Scientist: The surface our nanobody covers combines a strand, a helical face and neighbouring loops of 7,8-dihydroneopterin aldolase, a folate pathway enzyme, here from the Bacteroidota/Chlorobiota group.

The target is: MKKSLTKLTIKNLEFYAFHGVKDEEKKLGGRYQMDLELYYDSTNAIANDKLSSALNFEDILYTIAGELSQKNFNLIETLAHQILSVVADNYPILSKAIVRIRKFNIPFKGILDYIETEQYFERD

The starting binder is: QVQLVETGGGLVQAGGSLRLSCAASGRLFGILDVAWFRQAPGTEREFVALINLRGKTNYADSVKGRFVISRDNDKNMAYLQMNSLKSEDTAIYYCGAVLHLGPRPLYRPEQYAYWGQGTQVTVSS

The predicted pose of the binder on its target:
Amino acid sequence: MKKSLTKLTIKNLEFYAFHGVKDEEKKLGGRYQMDLELYYDSTNAIANDKLSSALNFEDILYTIAGELSQKNFNLIETLAHQILSVVADNYPILSKAIVRIRKFNIPFKGILDYIETEQYFERD
Amino acid sequence: QVQLVETGGGLVQAGGSLRLSCAASGRLFGILDVAWFRQAPGTEREFVALINLRGKTNYADSVKGRFVISRDNDKNMAYLQMNSLKSEDTAIYYCGAVLHLGPRPLYRPEQYAYWGQGTQVTVSS
């Protein structure tokens, strides 16, 4: 008996936001990218061929967008943490999730292209 | 990819009304902020109205009380009802959209990722 763990990946999701500590970042905002990797047990879905066991990525994006539409953060690490919290709270079927946030409009022009944070959770 | 198409422009007499529509392709329209901008000859593209994913609206002072933005996520449509039109409202009107994670309204055209080709509105005496 082998347990099957299904991975749903949302990759290179582009968004605009006003995260950061510098006045220019807060006034101008910037461009961001997100990767989201979501892991869940697909055993029941496979055994019963049931669509109700599948994660709907549009639902997930709706949930993230709705919950974060009223918040700004100073650090991309805080944004990443909040996205994980929203996903963990709203999708208890998930055993693990990984988020990566890339911030492109940084105050070190000409030195680097973006900064990235990666965070994850596992249940248990 | 999101594709946007504006319709409903045309010639109208001052004091009249027009309703612009913005049709979107794709399944994620409902999570996008949607805005109307306009551009008259010799000017920069200027903000007119926006509506976020929760239905909250913001308007430029020059159109407040005369224009109403709305959206219908089931039909992937946004609308701009323009009443009491003035000659100063003559412009090409553009629909823009972007995925936005935050509460601050997006008033600048460079903040929007997807654009239609525009529809002409001409207000005559």

How does it sit?

Colleague: Structures and outcomes alike are computer predictions, with nothing measured in a lab. Numbering runs sequentially along each chain, without an antibody scheme. CDR1 and CDR2 lie along the target's helix around Y62 and A65, while CDR3 pairs with the target's strand at Y16 and reaches its Q70 to N72 loop.

Scientist: Take the replacement R54T in CDR2. The arginine hydrogen-bonds to target S69 and the G66 backbone, and rests against Q70.

Colleague: That is predicted to be deleterious. Threonine only grazes target S69, probably being too short to make those bonds. The starting design remains the running best.

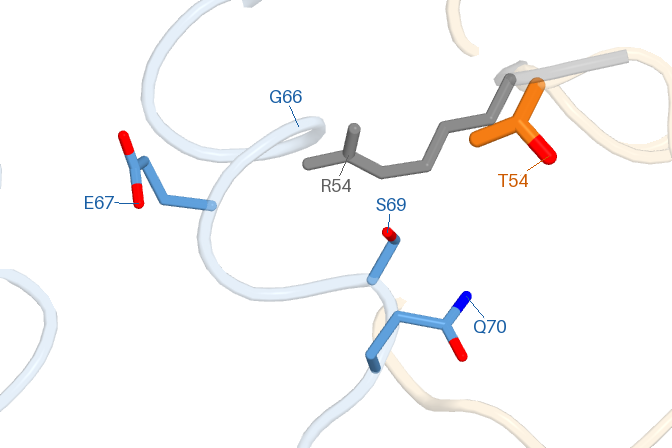
R54T near target G66, S69 and Q70, with the old side chain gray, the new one orange and target residues blue. Each close-up shows one of several predicted models, with close polar atoms joined by dashes; the description keeps to bonds found in a majority of the models.

Scientist: What about Q111L in CDR3, where glutamine lies against target Y16?

Colleague: It too is predicted to be deleterious, so glutamine stays. Leucine still meets target Y16, and the contacts don't explain the loss.

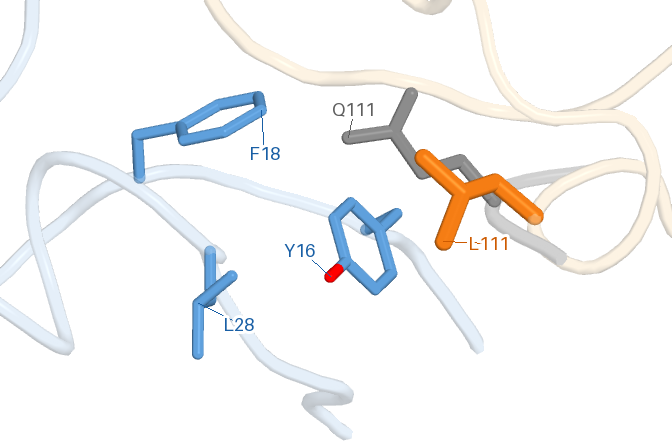
Q111L with target Y16, F18 and L28.

Scientist: Next is L101F/P103T in CDR3. Leucine touches target F15 and A65 and pairs with the Y16 backbone; proline sits against target Q70, K71 and N72.

Colleague: The pair is predicted to be beneficial and becomes the running best. Phenylalanine additionally reaches target I64 and L68, and threonine hydrogen-bonds to N72. Fuller hydrophobic packing or the new polar bonding could be responsible, but this step cannot separate them.

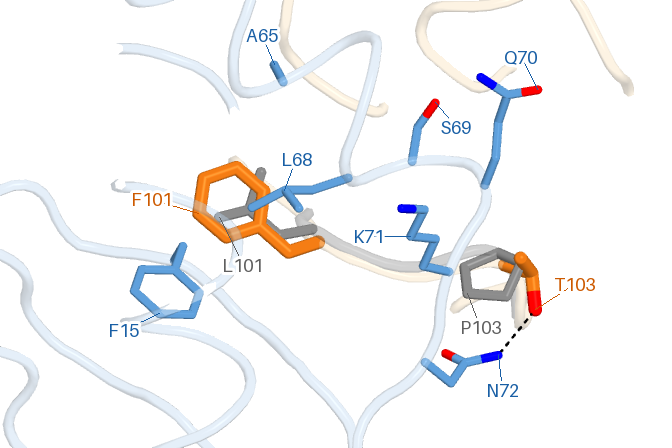
L101F/P103T among target F15, A65, L68 and Q70 to N72.

Scientist: And R104G? That CDR3 arginine leans on target F18 and hydrogen-bonds to the K26 backbone.

Colleague: Removing the side chain is predicted to be beneficial, and glycine is carried forward. It hardly meets target F18, but binder H100 now contacts A17 and F18 and bonds to the Y16 backbone. Binder F101 loses its pairing with target Y16, and binder T103 and L106 shed some contact. Glycine may let the loop settle into a shape that a side chain hinders.

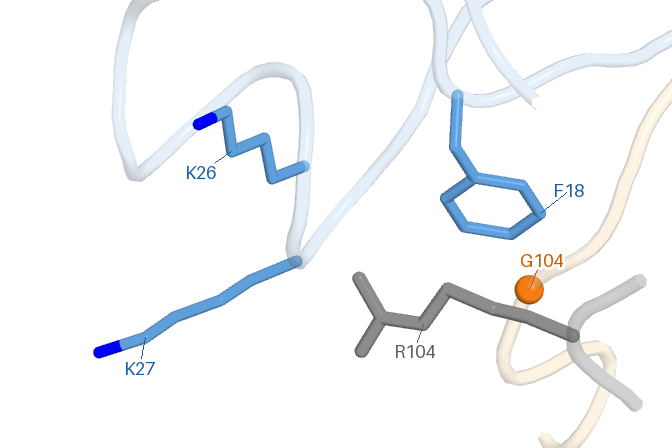
R104G beside target F18, K26 and K27.

Scientist: Then H100Q/F101L. Histidine has the contacts you just described, and phenylalanine nestles among target L13, F15, M34, I64, A65 and L68, with a backbone bond to H19.

Colleague: Together they are predicted to be beneficial, giving a new running best. Glutamine keeps only target F18, while leucine retains F15, I64, A65 and the H19 bond. Binder T103 regains target K71 but gives up a bond to N72. The contacts don't explain the gain, and neither replacement can be credited alone.

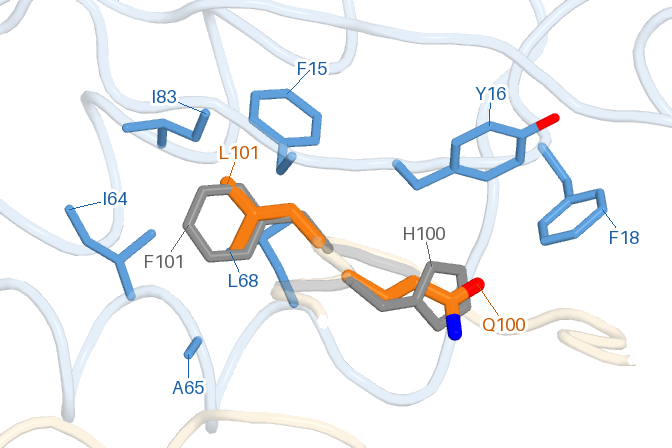
H100Q/F101L with target F15, Y16, F18, I64, A65 and L68.

Scientist: In CDR2, L53 rests on target A65 and S69. What does L53I do?

Colleague: The predicted effect is neutral, and leucine stays. Isoleucine meets the same target residues, so the branching seems unimportant here.

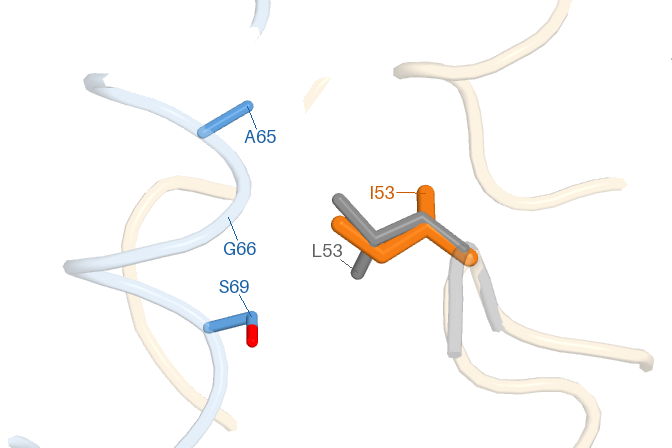
L53I next to target A65, G66 and S69.

Scientist: Consider R54F/G102V. Arginine still bonds to target G66 and S69, and the CDR3 glycine pairs backbone to backbone with target L68.

Colleague: This step is predicted to be strongly deleterious and is dropped. Phenylalanine lies against target Y62 and G66, valine against A17 and K71, and the old hydrogen bonds are gone. CDR1 shifts too, with binder L28 leaving target E58 and L61. The ring cannot bond as arginine does, and valine may crowd a tight backbone approach; either could do the damage.

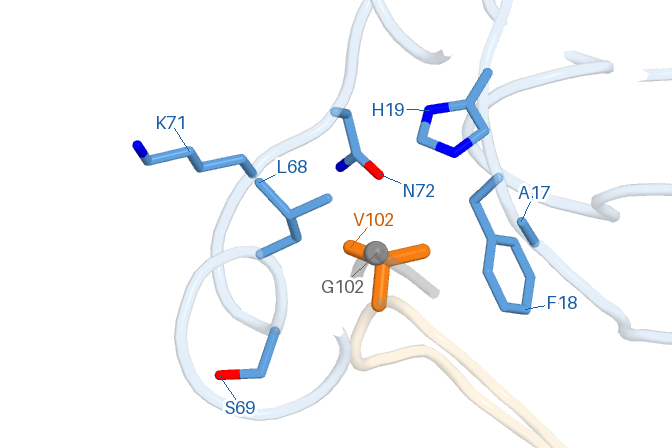
G102V with target A17, H19, L68 and K71.

Scientist: How about L101V/R108Y in CDR3? Leucine touches target F15, I64 and A65, and arginine hydrogen-bonds to target Y16 and the target's L28 backbone.

Colleague: These come out as neutral in the prediction and are not kept. Valine contacts target F15 and L68 and pairs with Y16. Tyrosine just skims target L28, whose backbone now bonds to binder Q111. Gains may offset losses.

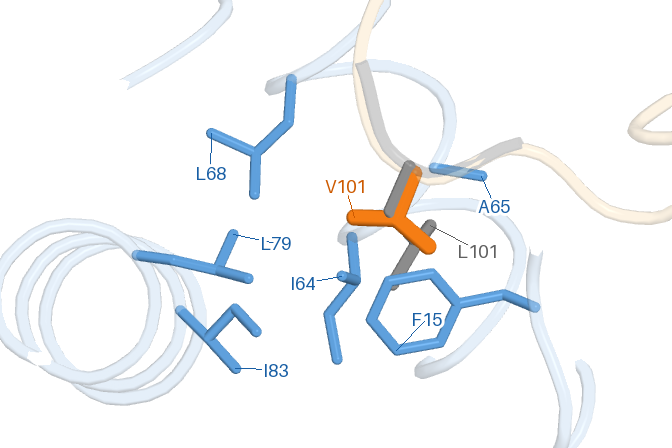
L101V among target F15, I64, A65 and L68.

Scientist: And T103Q? Threonine lies against target Q70 and K71, with its backbone bonded to N72.

Colleague: Glutamine is predicted to be neutral, so threonine remains. Target K71 drops away, but the Q70 contact and the N72 bond persist. A bond made through the backbone probably asks little of the side chain.

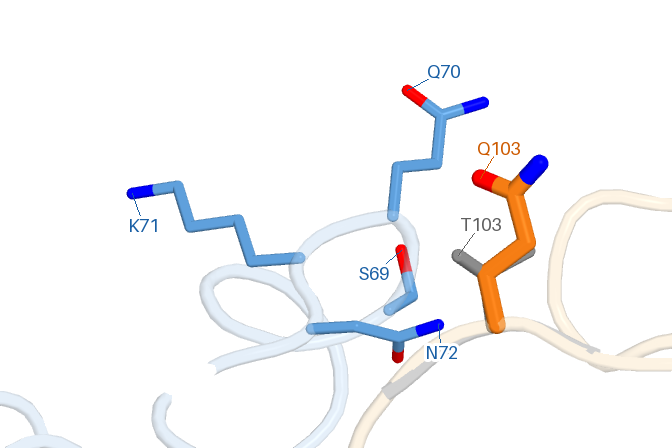
T103Q beside target Q70, K71 and N72.

Scientist: L53Q puts a polar group where leucine meets target A65 and S69. What happens?

Colleague: Again the prediction is neutral, and the running best stands. Glutamine keeps target A65 but not S69, and binder T103 loses target K71. As with isoleucine, modest contact with the helix seems enough.

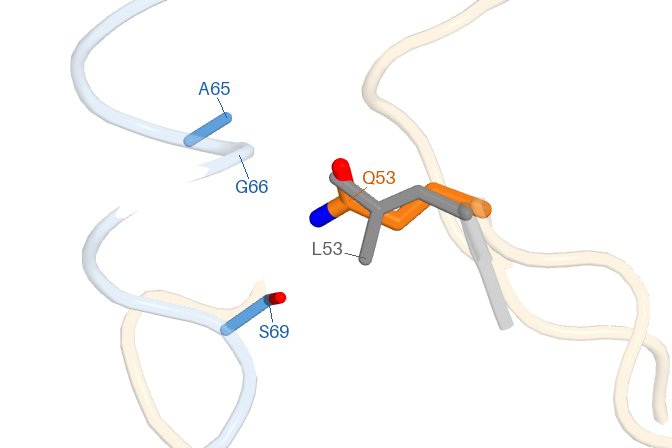
L53Q near target A65, G66 and S69.

Scientist: Now T103Y/P105V. Threonine sits on the target's Q70 to N72 loop, and the CDR3 proline touches target F18.

Colleague: The combination is predicted to be neutral and is left aside. Tyrosine preserves the target Q70 contact and the backbone bond to N72, while valine only brushes F18. That fits position 103 working largely through its backbone.

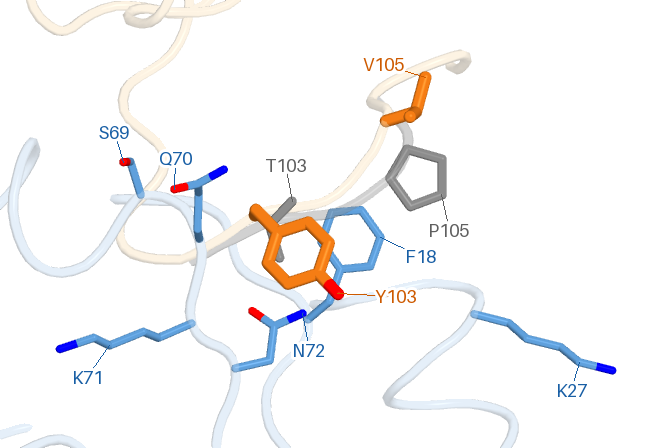
T103Y/P105V with target F18, Q70, K71 and N72.

Scientist: What of G102P/P105A? Glycine pairs with the target's L68 backbone, and proline rests on target F18.

Colleague: They are predicted to be severely deleterious, and both are discarded. The new proline touches target Q70 without the L68 bond, alanine has no stable contact, and binder L53 and R54 lose target S69. Proline has no backbone NH to donate and restricts the loop, which makes G102P the likelier cause, though it is not isolated.

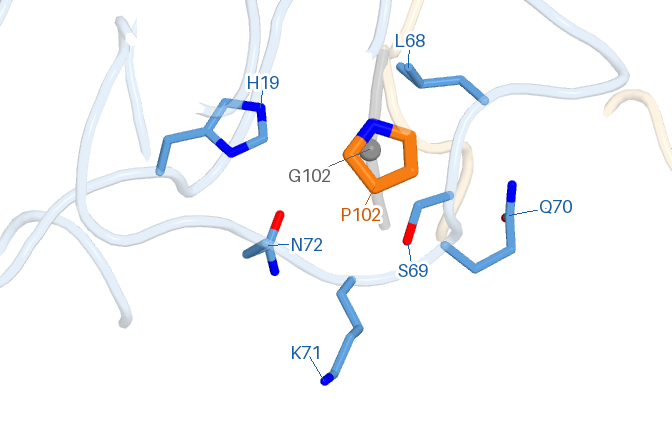
G102P beside target L68, S69 and Q70.

Scientist: Take V98I/L99N in CDR3. Valine grazes target Y16; leucine lies on target L13 and F15 and pairs with the Y16 backbone.

Colleague: A deleterious effect is predicted, so neither is adopted. Isoleucine meets target Y16 more fully. Asparagine keeps F15 and the pairing, but trades L13 for a bond to the E14 backbone, and CDR1 loses contacts with target Y62. A polar amide may suit that hydrophobic patch poorly, although V98I could contribute.

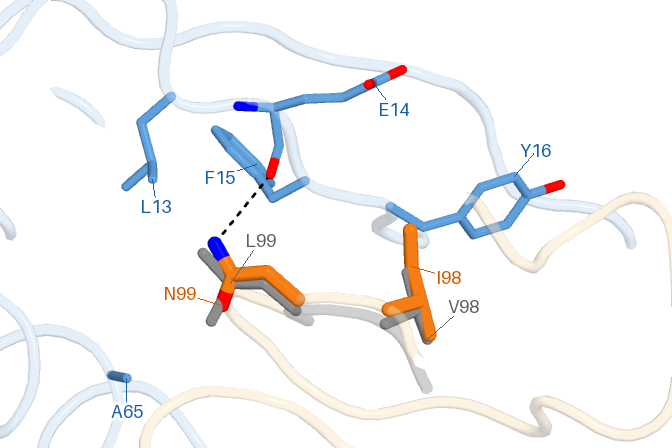
V98I/L99N along target L13, E14, F15 and Y16.

Scientist: And G104R/L106M? Glycine scarcely reaches target F18, and the CDR3 leucine rests against it.

Colleague: That is predicted to be strongly deleterious and is not retained. Arginine recovers target F18 and the K26 backbone, and methionine touches Y16 and F18. However, binder L101 loses target I64, and binder P105 loses F18. Arginine may make its own contacts at the expense of the loop's fit.

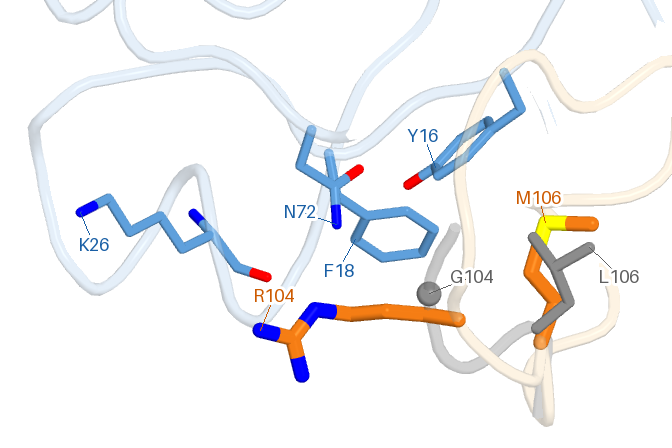
G104R/L106M with target Y16, F18 and K26.

Scientist: Suppose the pair is G104R/R108N, replacing that glycine and the arginine bonded to target Y16 and L28.

Colleague: Here too the prediction is strongly deleterious, and the running best holds. R104 again reaches target F18 and K26, while asparagine finds no lasting partner. Binder Q100 loses target F18, and binder L101 its bond to H19. Losing R108 may matter, but the shared G104R is suspect, since the reverse replacement alone is predicted to be beneficial.

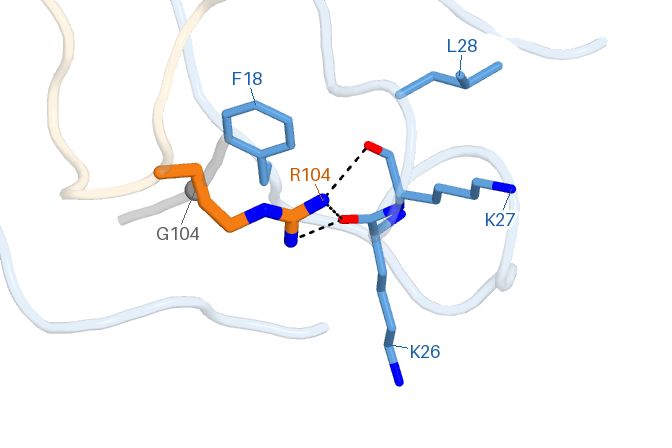
G104R near target F18, K26, K27 and L28.

Scientist: In CDR1, F29 makes only glancing contact with target Y62. What about F29D?

Colleague: It is predicted to be severely deleterious, so phenylalanine stays. No reliable bound arrangement emerges, leaving no contacts to interpret. The ring may support CDR1's own fold, a job a small charged residue would do poorly.

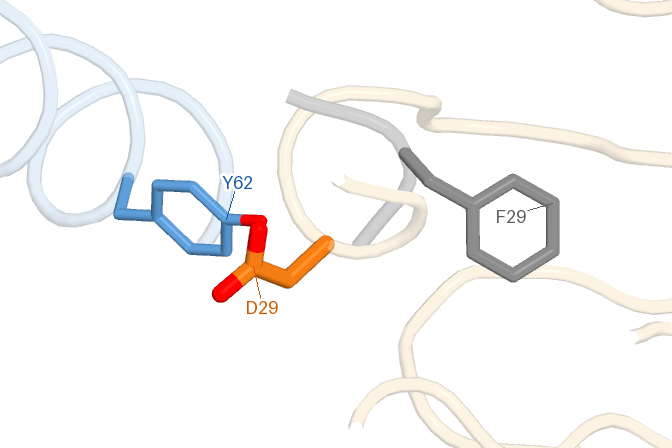
F29D laid onto the earlier design's pose, near target Y62.

Scientist: And T103Q/G104A? Threonine touches target Q70 and K71 and bonds to N72, while glycine just skims target F18.

Colleague: The predicted outcome is strongly deleterious, and the pair is dropped. Glutamine's backbone bonds to target S69 instead of N72. Alanine contacts target F18, but binder Q100 and P105 lose it. Since T103Q alone is predicted to be neutral, alanine is the likely cause: even a methyl group may disturb this loop.

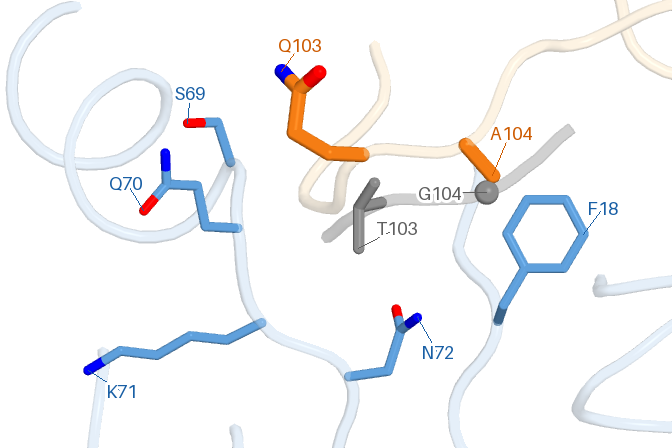
T103Q/G104A with target F18, S69, Q70 and N72.

Scientist: Which design is best overall?

Colleague: The one carrying H100Q/P103T/R104G, with position 101 back at leucine. Its interface is confidently modelled, and the combined change from the start is predicted to be strongly beneficial.

Its sequence is: QVQLVETGGGLVQAGGSLRLSCAASGRLFGILDVAWFRQAPGTEREFVALINLRGKTNYADSVKGRFVISRDNDKNMAYLQMNSLKSEDTAIYYCGAVLQLGTGPLYRPEQYAYWGQGTQVTVSS

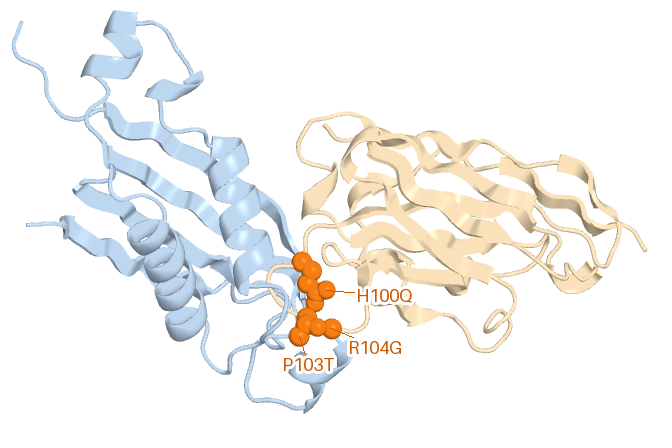
The final complex, target pale blue and binder pale orange, with side chains that differ from the start as orange spheres.

Scientist: So what does this target want from a binder?

Colleague: The predictions favor hydrophobic residues at binder 99 and 101, around target F15, and a CDR3 backbone free to bond with target Y16, H19, L68 and N72. They favor glycine at binder 104, and probably at 102, though every replacement there has a companion. Binder Q100, P105 and L106 gather around target F18.

Along the target's helix, the modelled interface relies on binder R54 for long-reaching hydrogen bonds, R27 for a salt bridge to target E58, and binder L28 and I31 for hydrophobic contact, although those CDR1 residues are never varied. Binder F29 and Q111 are worth keeping, while 53 and 103 tolerate varied side chains. The predictions argue against side chains at either CDR3 glycine, a short residue at 54, aspartate at 29, leucine at 111 and, less certainly, a polar residue at 99.